# Designing a nanobody against a DUF4258 domain-containing protein

The target is a DUF4258 domain-containing protein: MTELRYHMEPVMDLSDSVYYRNYRLTRHSIERYIERIGSDLGNMIADLDSSWLFDARNKRAARKVSASVYKSEQSGGWALTNGNAVFIVMPENKRHVIVTTLLMEGFK

The starting nanobody, numbered sequentially along its chain: EVQLVESGGGLVQAGGSLRLSCVASGINANIDSAAWYRQPPGNERDWVATIQGDNTHYADSVKGRFTVSRDNAKNTLYLQMNSLEPEDTATYYCWDLQRRIWGQGTLVTVSS

Predicted starting complex, target first:
């Protein structure tokens, strides 16, 4: 059995997903992080490590960000944030999948 | 440090009911947002249900049969399982969304 559910260091697969701890960072979520946050995968990992659960009552979030989080919550997901980046999380087959990354205050 | 301890698992006949508990203990051991997962024998851990504040969501396979709830005074998360079938046999785990920790699991065996 070679499937690992928890990775202390990031591991990339052939689909360019990155596995870190019990997360799967999709290629899409990494691309959105780079585009919207303006940084790199290493900083995405650090931002994820320093993140906390997004509170849907957060007044700092742009309306579209709050709406996206609410939509995820309707499907059993949630969101994590470090105050700047917002990671949309969905449960999927034993992992917590980061499906996209948003900027707290909206588009850059 | 907060710990999660699941309990209430056991052997139950098909069609029966069982209530699982997940108790958070430790300093500031509150549960606000959490999920239940299950791992059938020889399989991967699957999502079952999520509670975030007063909002609940369920996997299609358990919708209408399982209910997740929370008692904030007891720092306890519950999973009420009704109309159990052999396919529900699994080790059930709770997961704290904020703290990102697992409980130890409690085994549910549903016999036909």
């Amino acid at each position: 059995m070679t499937e690992l559910r928890y990775h202390m260091e990031p591991v990339m697969d052939l689909s360019d997903s990155v596995y870190y701890r019990n997360y799967r960072l999709t290629r899409h979520s990494i691309e959105r992080y780079i585009e919207r946050i303006g940084s790199d995968l290493g900083n995405m990992i650090a931002d994820l490590d320093s993140s906390w659960l997004f509170d849907a009552r957060n007044k700092r979030a742009a309306r579209k960000v709050s709406a996206s989080v609410y939509k995820s919550e309707q499907s059993g997901g949630w969101a994590l944030t470090n105050g700047n980046a917002v990671f949309i999380v969905m449960p999927e087959n034993k992992r917590h999948v980061i499906v996209t990354t948003l900027l707290m205050e909206g588009f850059k | 440090e907060v710990q999660l301890v699941e309990s209430g698992g056991g052997l139950v006949q098909a069609g029966g009911s069982l209530r699982l508990s997940c108790v958070a203990s430790g300093i500031n051991a509150n549960i606000d947002s959490a999920a239940w997962y299950r791992q059938p024998p020889g399989n991967e851990r699957d999502w079952v249900a999520t509670i975030q504040g007063d909002n609940t969501h369920y996997a299609d396979s358990v919708k209408g049969r399982f209910t997740v709830s929370r008692d904030n005074a007891k720092n306890t998360l519950y999973l009420q399982m009704n109309s159990l079938e052999p396919e529900d046999t699994a080790t059930y785990y709770c997961w704290d969304l904020q703290r990102r920790i697992w409980g130890q699991g409690t085994l549910v065996t549903v016999s036909s």

All structures and outcomes here come from model predictions, and none has been measured in the lab.

## The CDR3 core and CDR2

Q: What happens with W95->Q and L97->I together in the nanobody's CDR3?

A: Predicted affinity decreases sharply. In the starting design, our baseline, W95 rests against target H96 and L97 against target L53 and W78. The variant cannot be placed reliably, so its contacts are unknown. Losing a large ring and reshaping the leucine could both spoil the packing.

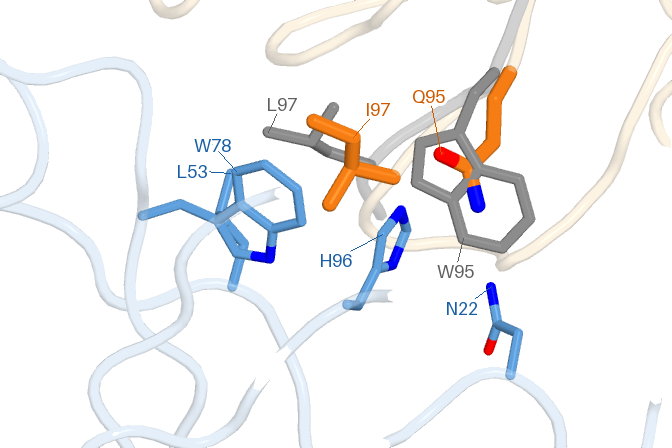
W95->Q and L97->I near target N22, L53, W78 and H96, with old side chains gray, new ones orange and target residues blue. Dashes in these pictures mark polar contacts in a single prediction; the discussion ignores those that don't recur across predictions.

Q: How about W95->L with L97->N?

A: This pair also ranks far worse, and yields no dependable binding geometry. Position 95 stays hydrophobic but shrinks, while a polar amide probably makes a poor partner for target L53 and W78. Either could be responsible.

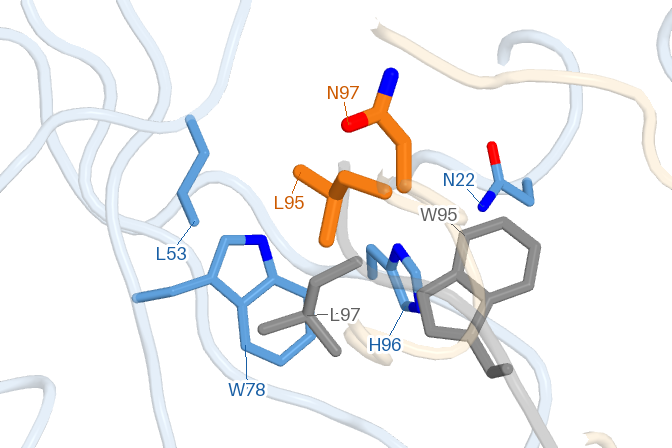
W95->L and L97->N beside target N22, L53, W78 and H96.

Q: What does T50->M do in CDR2?

A: It is predicted to diminish binding greatly. T50 hydrogen-bonds to the backbone of target G76. Methionine lacks the hydroxyl and needs more room, which may be why the model cannot settle on a complex.

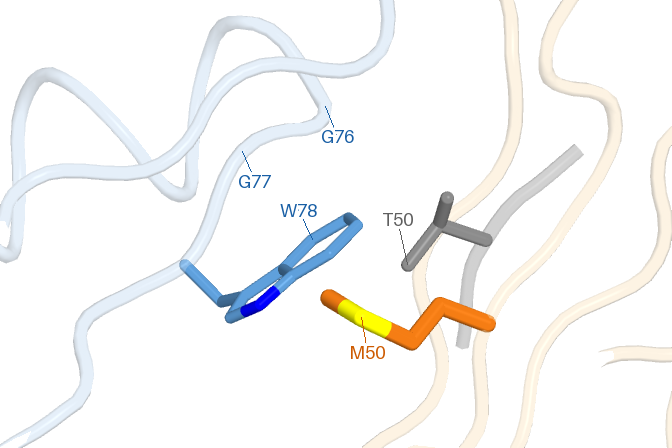
T50->M next to target G76, G77 and W78.

## CDR3 and CDR1

Q: How do Q98->V and R100->T fare in CDR3?

A: The predicted effect is strongly negative. Q98 lies against target L53 and bonds to its backbone, while R100 hydrogen-bonds to target Y23 and S51 and the backbone of L48 and S51. Short, branched replacements probably cannot reproduce this network, though the variant's placement is too uncertain to check.

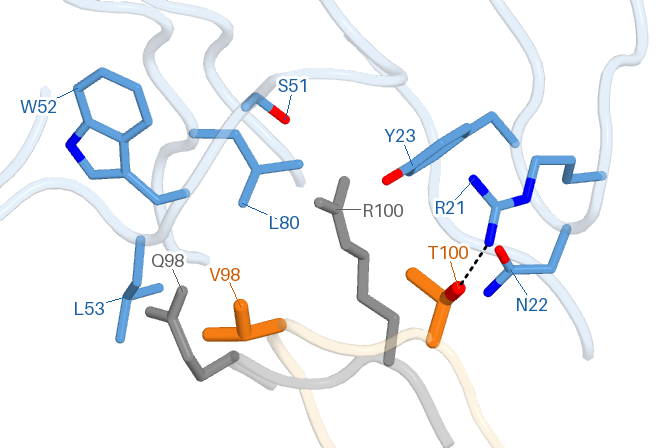
Q98->V and R100->T with target Y23, S51, W52 and L53.

Q: What about S33->T in CDR1?

A: The design ranks worse. S33 only grazes target L53, and with threonine the docking becomes uncertain. Such a faint contact does little to explain the result.

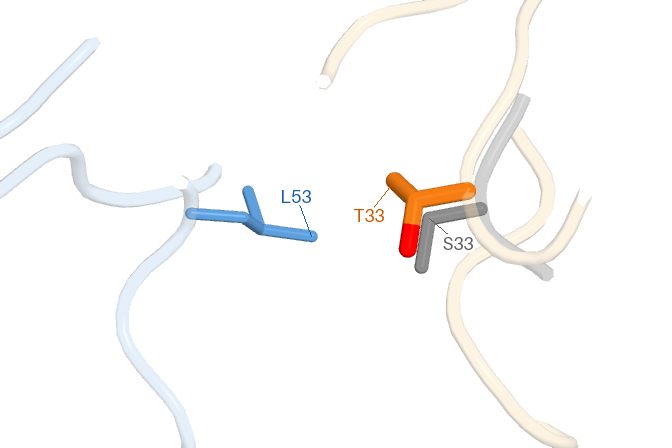
S33->T beside target L53.

Q: And S33->L combined with L97->I?

A: The nanobody is predicted to bind much worse, with no trustworthy pose. Both original residues face target L53, so a bulkier residue at 33 and a differently branched one at 97 may disturb the same patch.

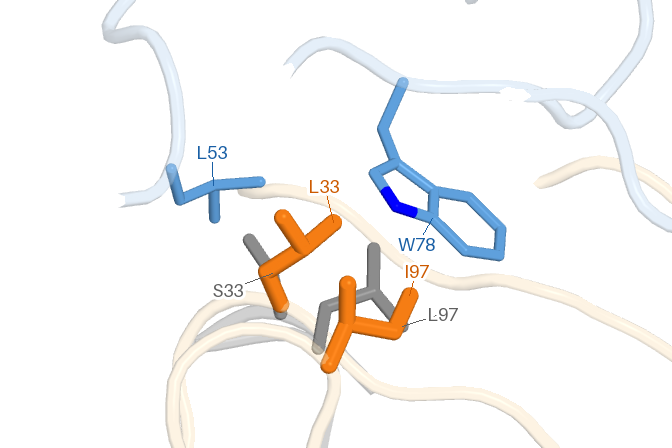
S33->L and L97->I near target L53 and W78, with the variant overlaid on the earlier design's pose.

Q: What comes of S33->T and L97->Y, plus H57->I in CDR2?

A: Predicted affinity decreases steeply, and the complex is left unresolved. H57 lies along target E73, Q74 and G76, hydrogen-bonding to the backbone of E73 and Q74, which an isoleucine side chain cannot do. S33->T is already unfavorable alone, and tyrosine may crowd position 97, so the cause is unclear.

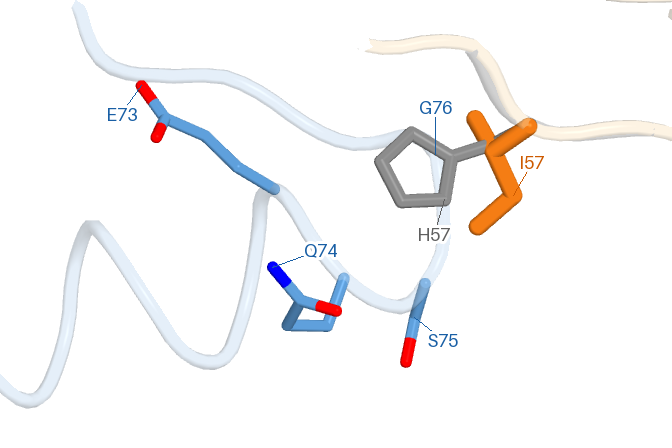
H57->I along target E73, Q74, S75 and G76, with the variant overlaid on the earlier design's pose.

Q: What does R100->T do by itself?

A: Its predicted effect is negative. No reliable pose emerges, but threonine is probably too short to reach the arginine's partners, target Y23, L48 and S51. The loss is milder than when Q98->V accompanies it, suggesting that valine carries a cost of its own.

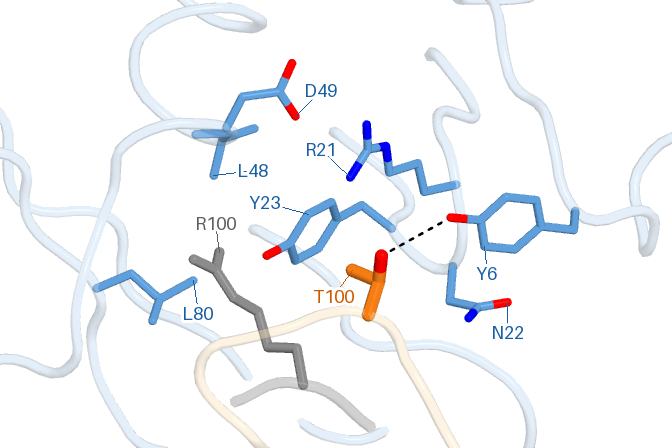
R100->T among target R21, N22, Y23, L48 and L80.

Q: How does D32->N in CDR1 work with Q98->S in CDR3?

A: Predicted affinity increases, and this design becomes the baseline. Position 32 has no consistent target contact before or after. S98 gives up the glutamine's backbone bond and only brushes target L53.

The gains appear elsewhere: nanobody E44 forms a salt bridge with target K94, R45 packs against target L4, and W95 reaches target N22. A smaller residue at 98, or one less negative charge at 32, may let the nanobody settle differently, but neither mutation is tested alone.

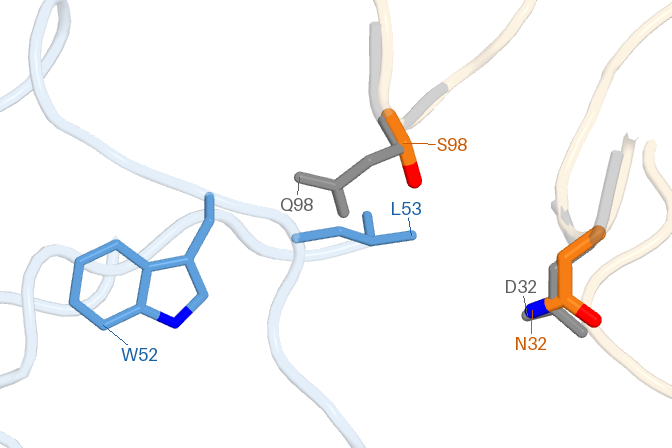
D32->N and Q98->S, shown with target W52 and L53.

Q: What follows from S33->D, S98->K and R100->Y?

A: The combination ranks far worse and has no convincing docked arrangement. It puts charges at two positions bordering hydrophobic target L53. It also replaces the flexible R100, which now packs on target Y23 and L80 while bonding to L48 and S51, with a rigid ring. Any of these could hurt.

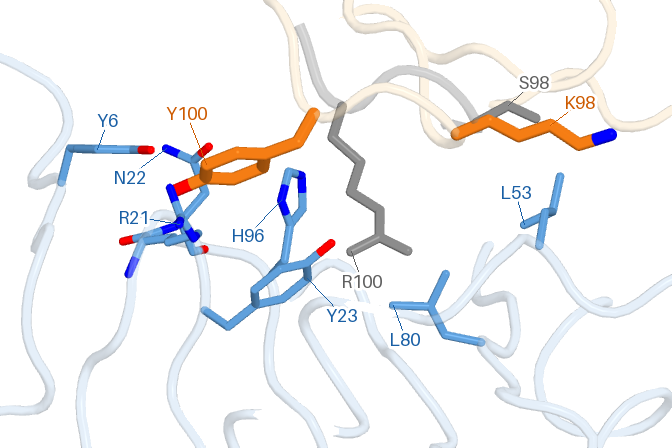
S98->K and R100->Y near target Y23, L53 and L80, with the variant overlaid on the earlier design's pose.

Q: What about Q52->A in CDR2, together with L97->F and R100->I?

A: These mutations are predicted to diminish binding severely. Alanine cannot make the side-chain bond from Q52 to the backbone of target G77, and isoleucine offers no polar group to target L48 or S51. Phenylalanine also adds bulk beside target W78. With the new pose uncertain, these remain possible explanations.

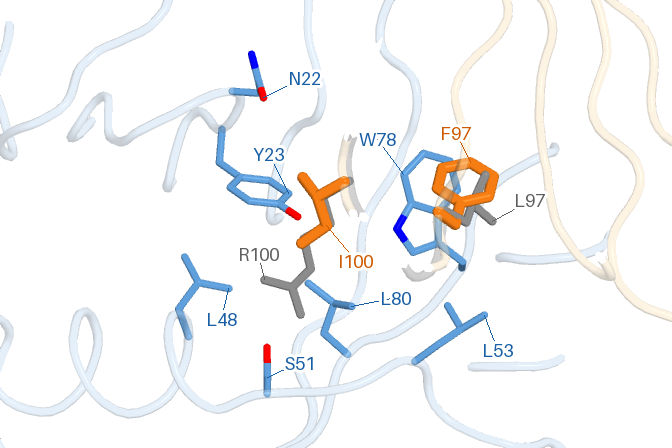
L97->F and R100->I near target Y23, S51, L53 and W78, with the variant overlaid on the earlier design's pose.

Q: How does R100->Q fare alone?

A: It is predicted to boost binding, and joins D32->N and Q98->S in the baseline. Glutamine keeps the hydrogen bonds to target S51 and the packing on L80. It loses the backbone bond to target L48, and hydrogen-bonds to Y23 where arginine had been packing. Elsewhere, nanobody W102 gains a bond to target N22, while H57 stops packing on target E73.

Taken with R100->T, this suggests that the site needs reach and a polar tip, but no positive charge.

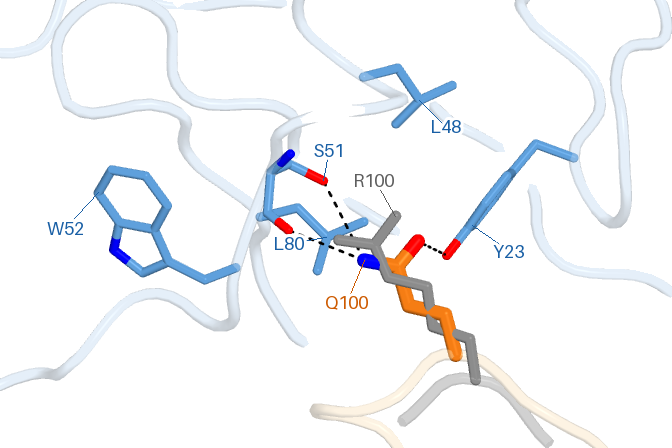
R100->Q among target Y23, L48, S51, W52 and L80.

Q: What is the effect of W95->L alone?

A: The design is predicted to bind worse. Tryptophan spans target N22, W78 and H96, whereas leucine touches only W78, and the nanobody shifts. Its framework Y37 leaves target H96 for the backbone of G76, R45 picks up target N93, and E44 stops packing on target K94. The broad ring seems to hold the surrounding interface in position.

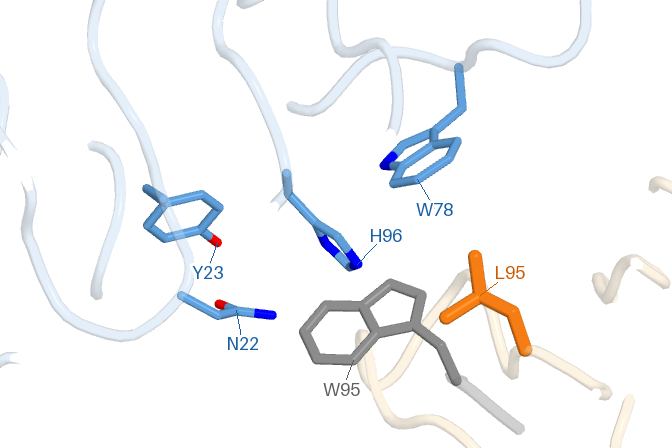
W95->L with target N22, Y23, W78 and H96.

## CDR2 and the neighboring CDR3 patch

Q: What happens with T50->L and Q52->R in CDR2?

A: The predicted effect is heavily negative, and the model finds no pose it trusts. T50 and Q52 bond to the backbone of target G76 and G77, respectively. Glycines allow a close approach, so larger side chains may not fit. Leucine, like methionine earlier, also removes the hydroxyl at 50.

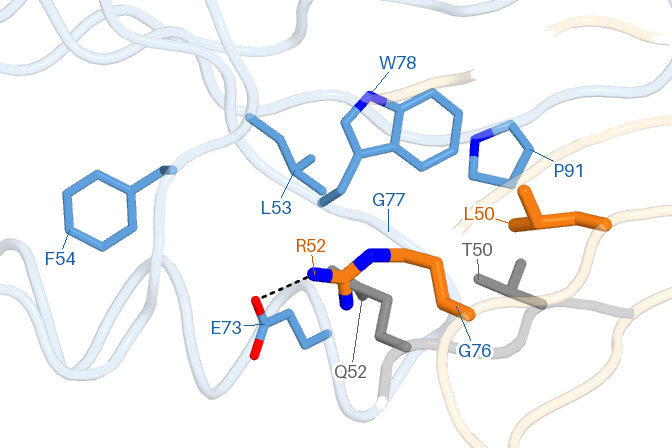
T50->L and Q52->R near target E73, G76, G77 and W78.

Q: How do T50->D, L97->Y and Q100->R do together?

A: Predicted affinity decreases substantially, leaving the binding mode undetermined. Q100->R undoes a favorable mutation, aspartate puts a charge against target G76, and tyrosine enlarges the residue facing target L53 and W78. Their separate costs are unknown.

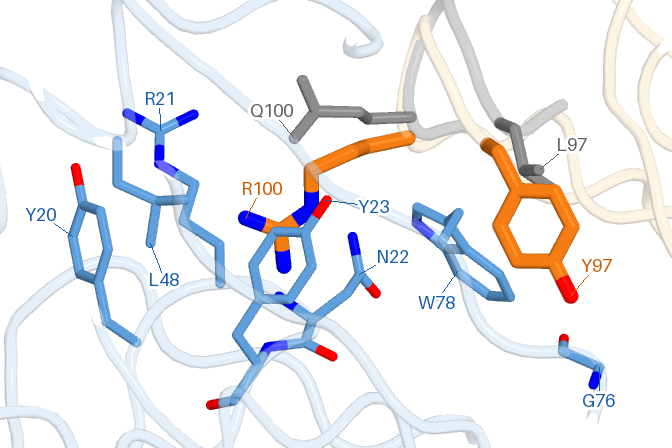
L97->Y and Q100->R near target R21, Y23, L48 and W78, with the variant overlaid on the earlier design's pose.

Q: What does L97->W do on its own?

A: It ranks far worse, with no credible pose. Leucine's space against target L53 and W78 is probably too tight for an indole ring. Every design with isoleucine, asparagine, tyrosine or phenylalanine here also ranks far worse, which fits a need for leucine's shape, although those all carry other mutations.

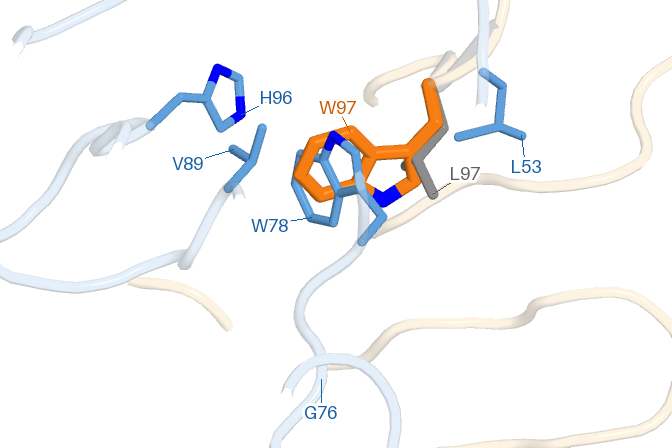
L97->W near target L53, G76, W78 and H96, with the variant overlaid on the earlier design's pose.

Q: What comes of Q52->H, D54->E and H57->R, all in CDR2?

A: The nanobody is predicted to bind better, and all three are kept. H52 trades the glutamine's bond to the backbone of target G77 for a hydrogen bond to E73 and packing on L53, E73 and W78. R57 bonds to the backbone of target S75 rather than E73, and lies against G76 and P91 rather than Q74 and G76. Position 54 has no lasting contact with either residue.

The pose shifts as well. Nanobody Y37 gains target N22 and R95, while E44 loses its packing on target K94, W47 its packing on G76, and T50 its bond to G76. Histidine's polar ring and arginine's reach plausibly suit this arrangement, but no single mutation can take the credit.

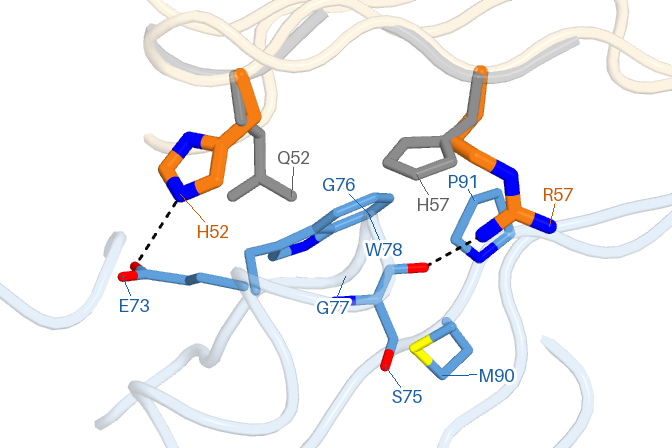
Q52->H and H57->R near target E73, S75, G76, W78 and P91, with the earlier binder overlaid on the variant's pose.

## The whole interface

That design is the best overall. It carries D32->N, Q52->H, D54->E, H57->R, Q98->S and R100->Q, ranks far better than the start, and has a confidently predicted interface.

Its sequence: EVQLVESGGGLVQAGGSLRLSCVASGINANINSAAWYRQPPGNERDWVATIHGENTRYADSVKGRFTVSRDNAKNTLYLQMNSLEPEDTATYYCWDLSRQIWGQGTLVTVSS

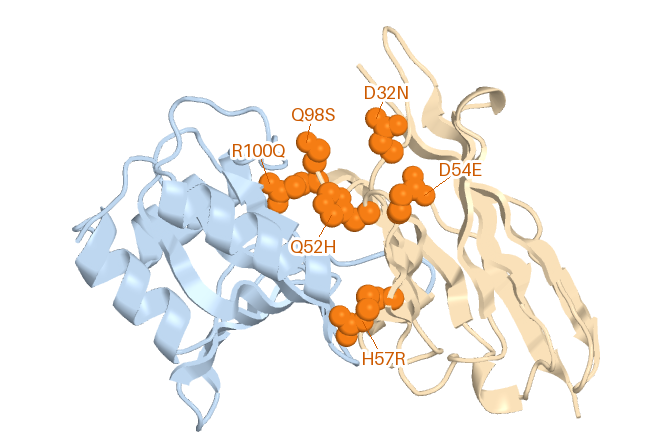
The final complex, with the target pale blue, the nanobody pale orange and side chains that differ from the start as orange spheres.

What does this target want from a binder? In CDR3, the predictions favor a broad aromatic at 95, where tryptophan finally rests on target R21, N22 and Y23, and leucine at 97 against target W78. They favor a polar side chain with reach at 100, where glutamine bonds to target Y23, L48 and S51. A small serine at 98, adopted alongside N32, fits beside target L53 and bonds to its backbone in the final pose.

In CDR2, the favored set is a compact T50 against target W78 and H96, a polar ring at 52 between target L53, E73 and W78, and a long R57 reaching target S75 and P91. Nanobody N55 adds a bond to the backbone of target E73.

The framework carries much of the modelled interface too, though it is never mutated. Its aromatic Y37 and W47 cover target R95 and H96, acidic D46 pairs with target K94, and W102 packs on target Y6 and N22.

The predictions argue against shrinking 95, enlarging 97, shortening 100 to threonine, putting a long hydrophobic residue at 50, or adding even a methyl group to S33.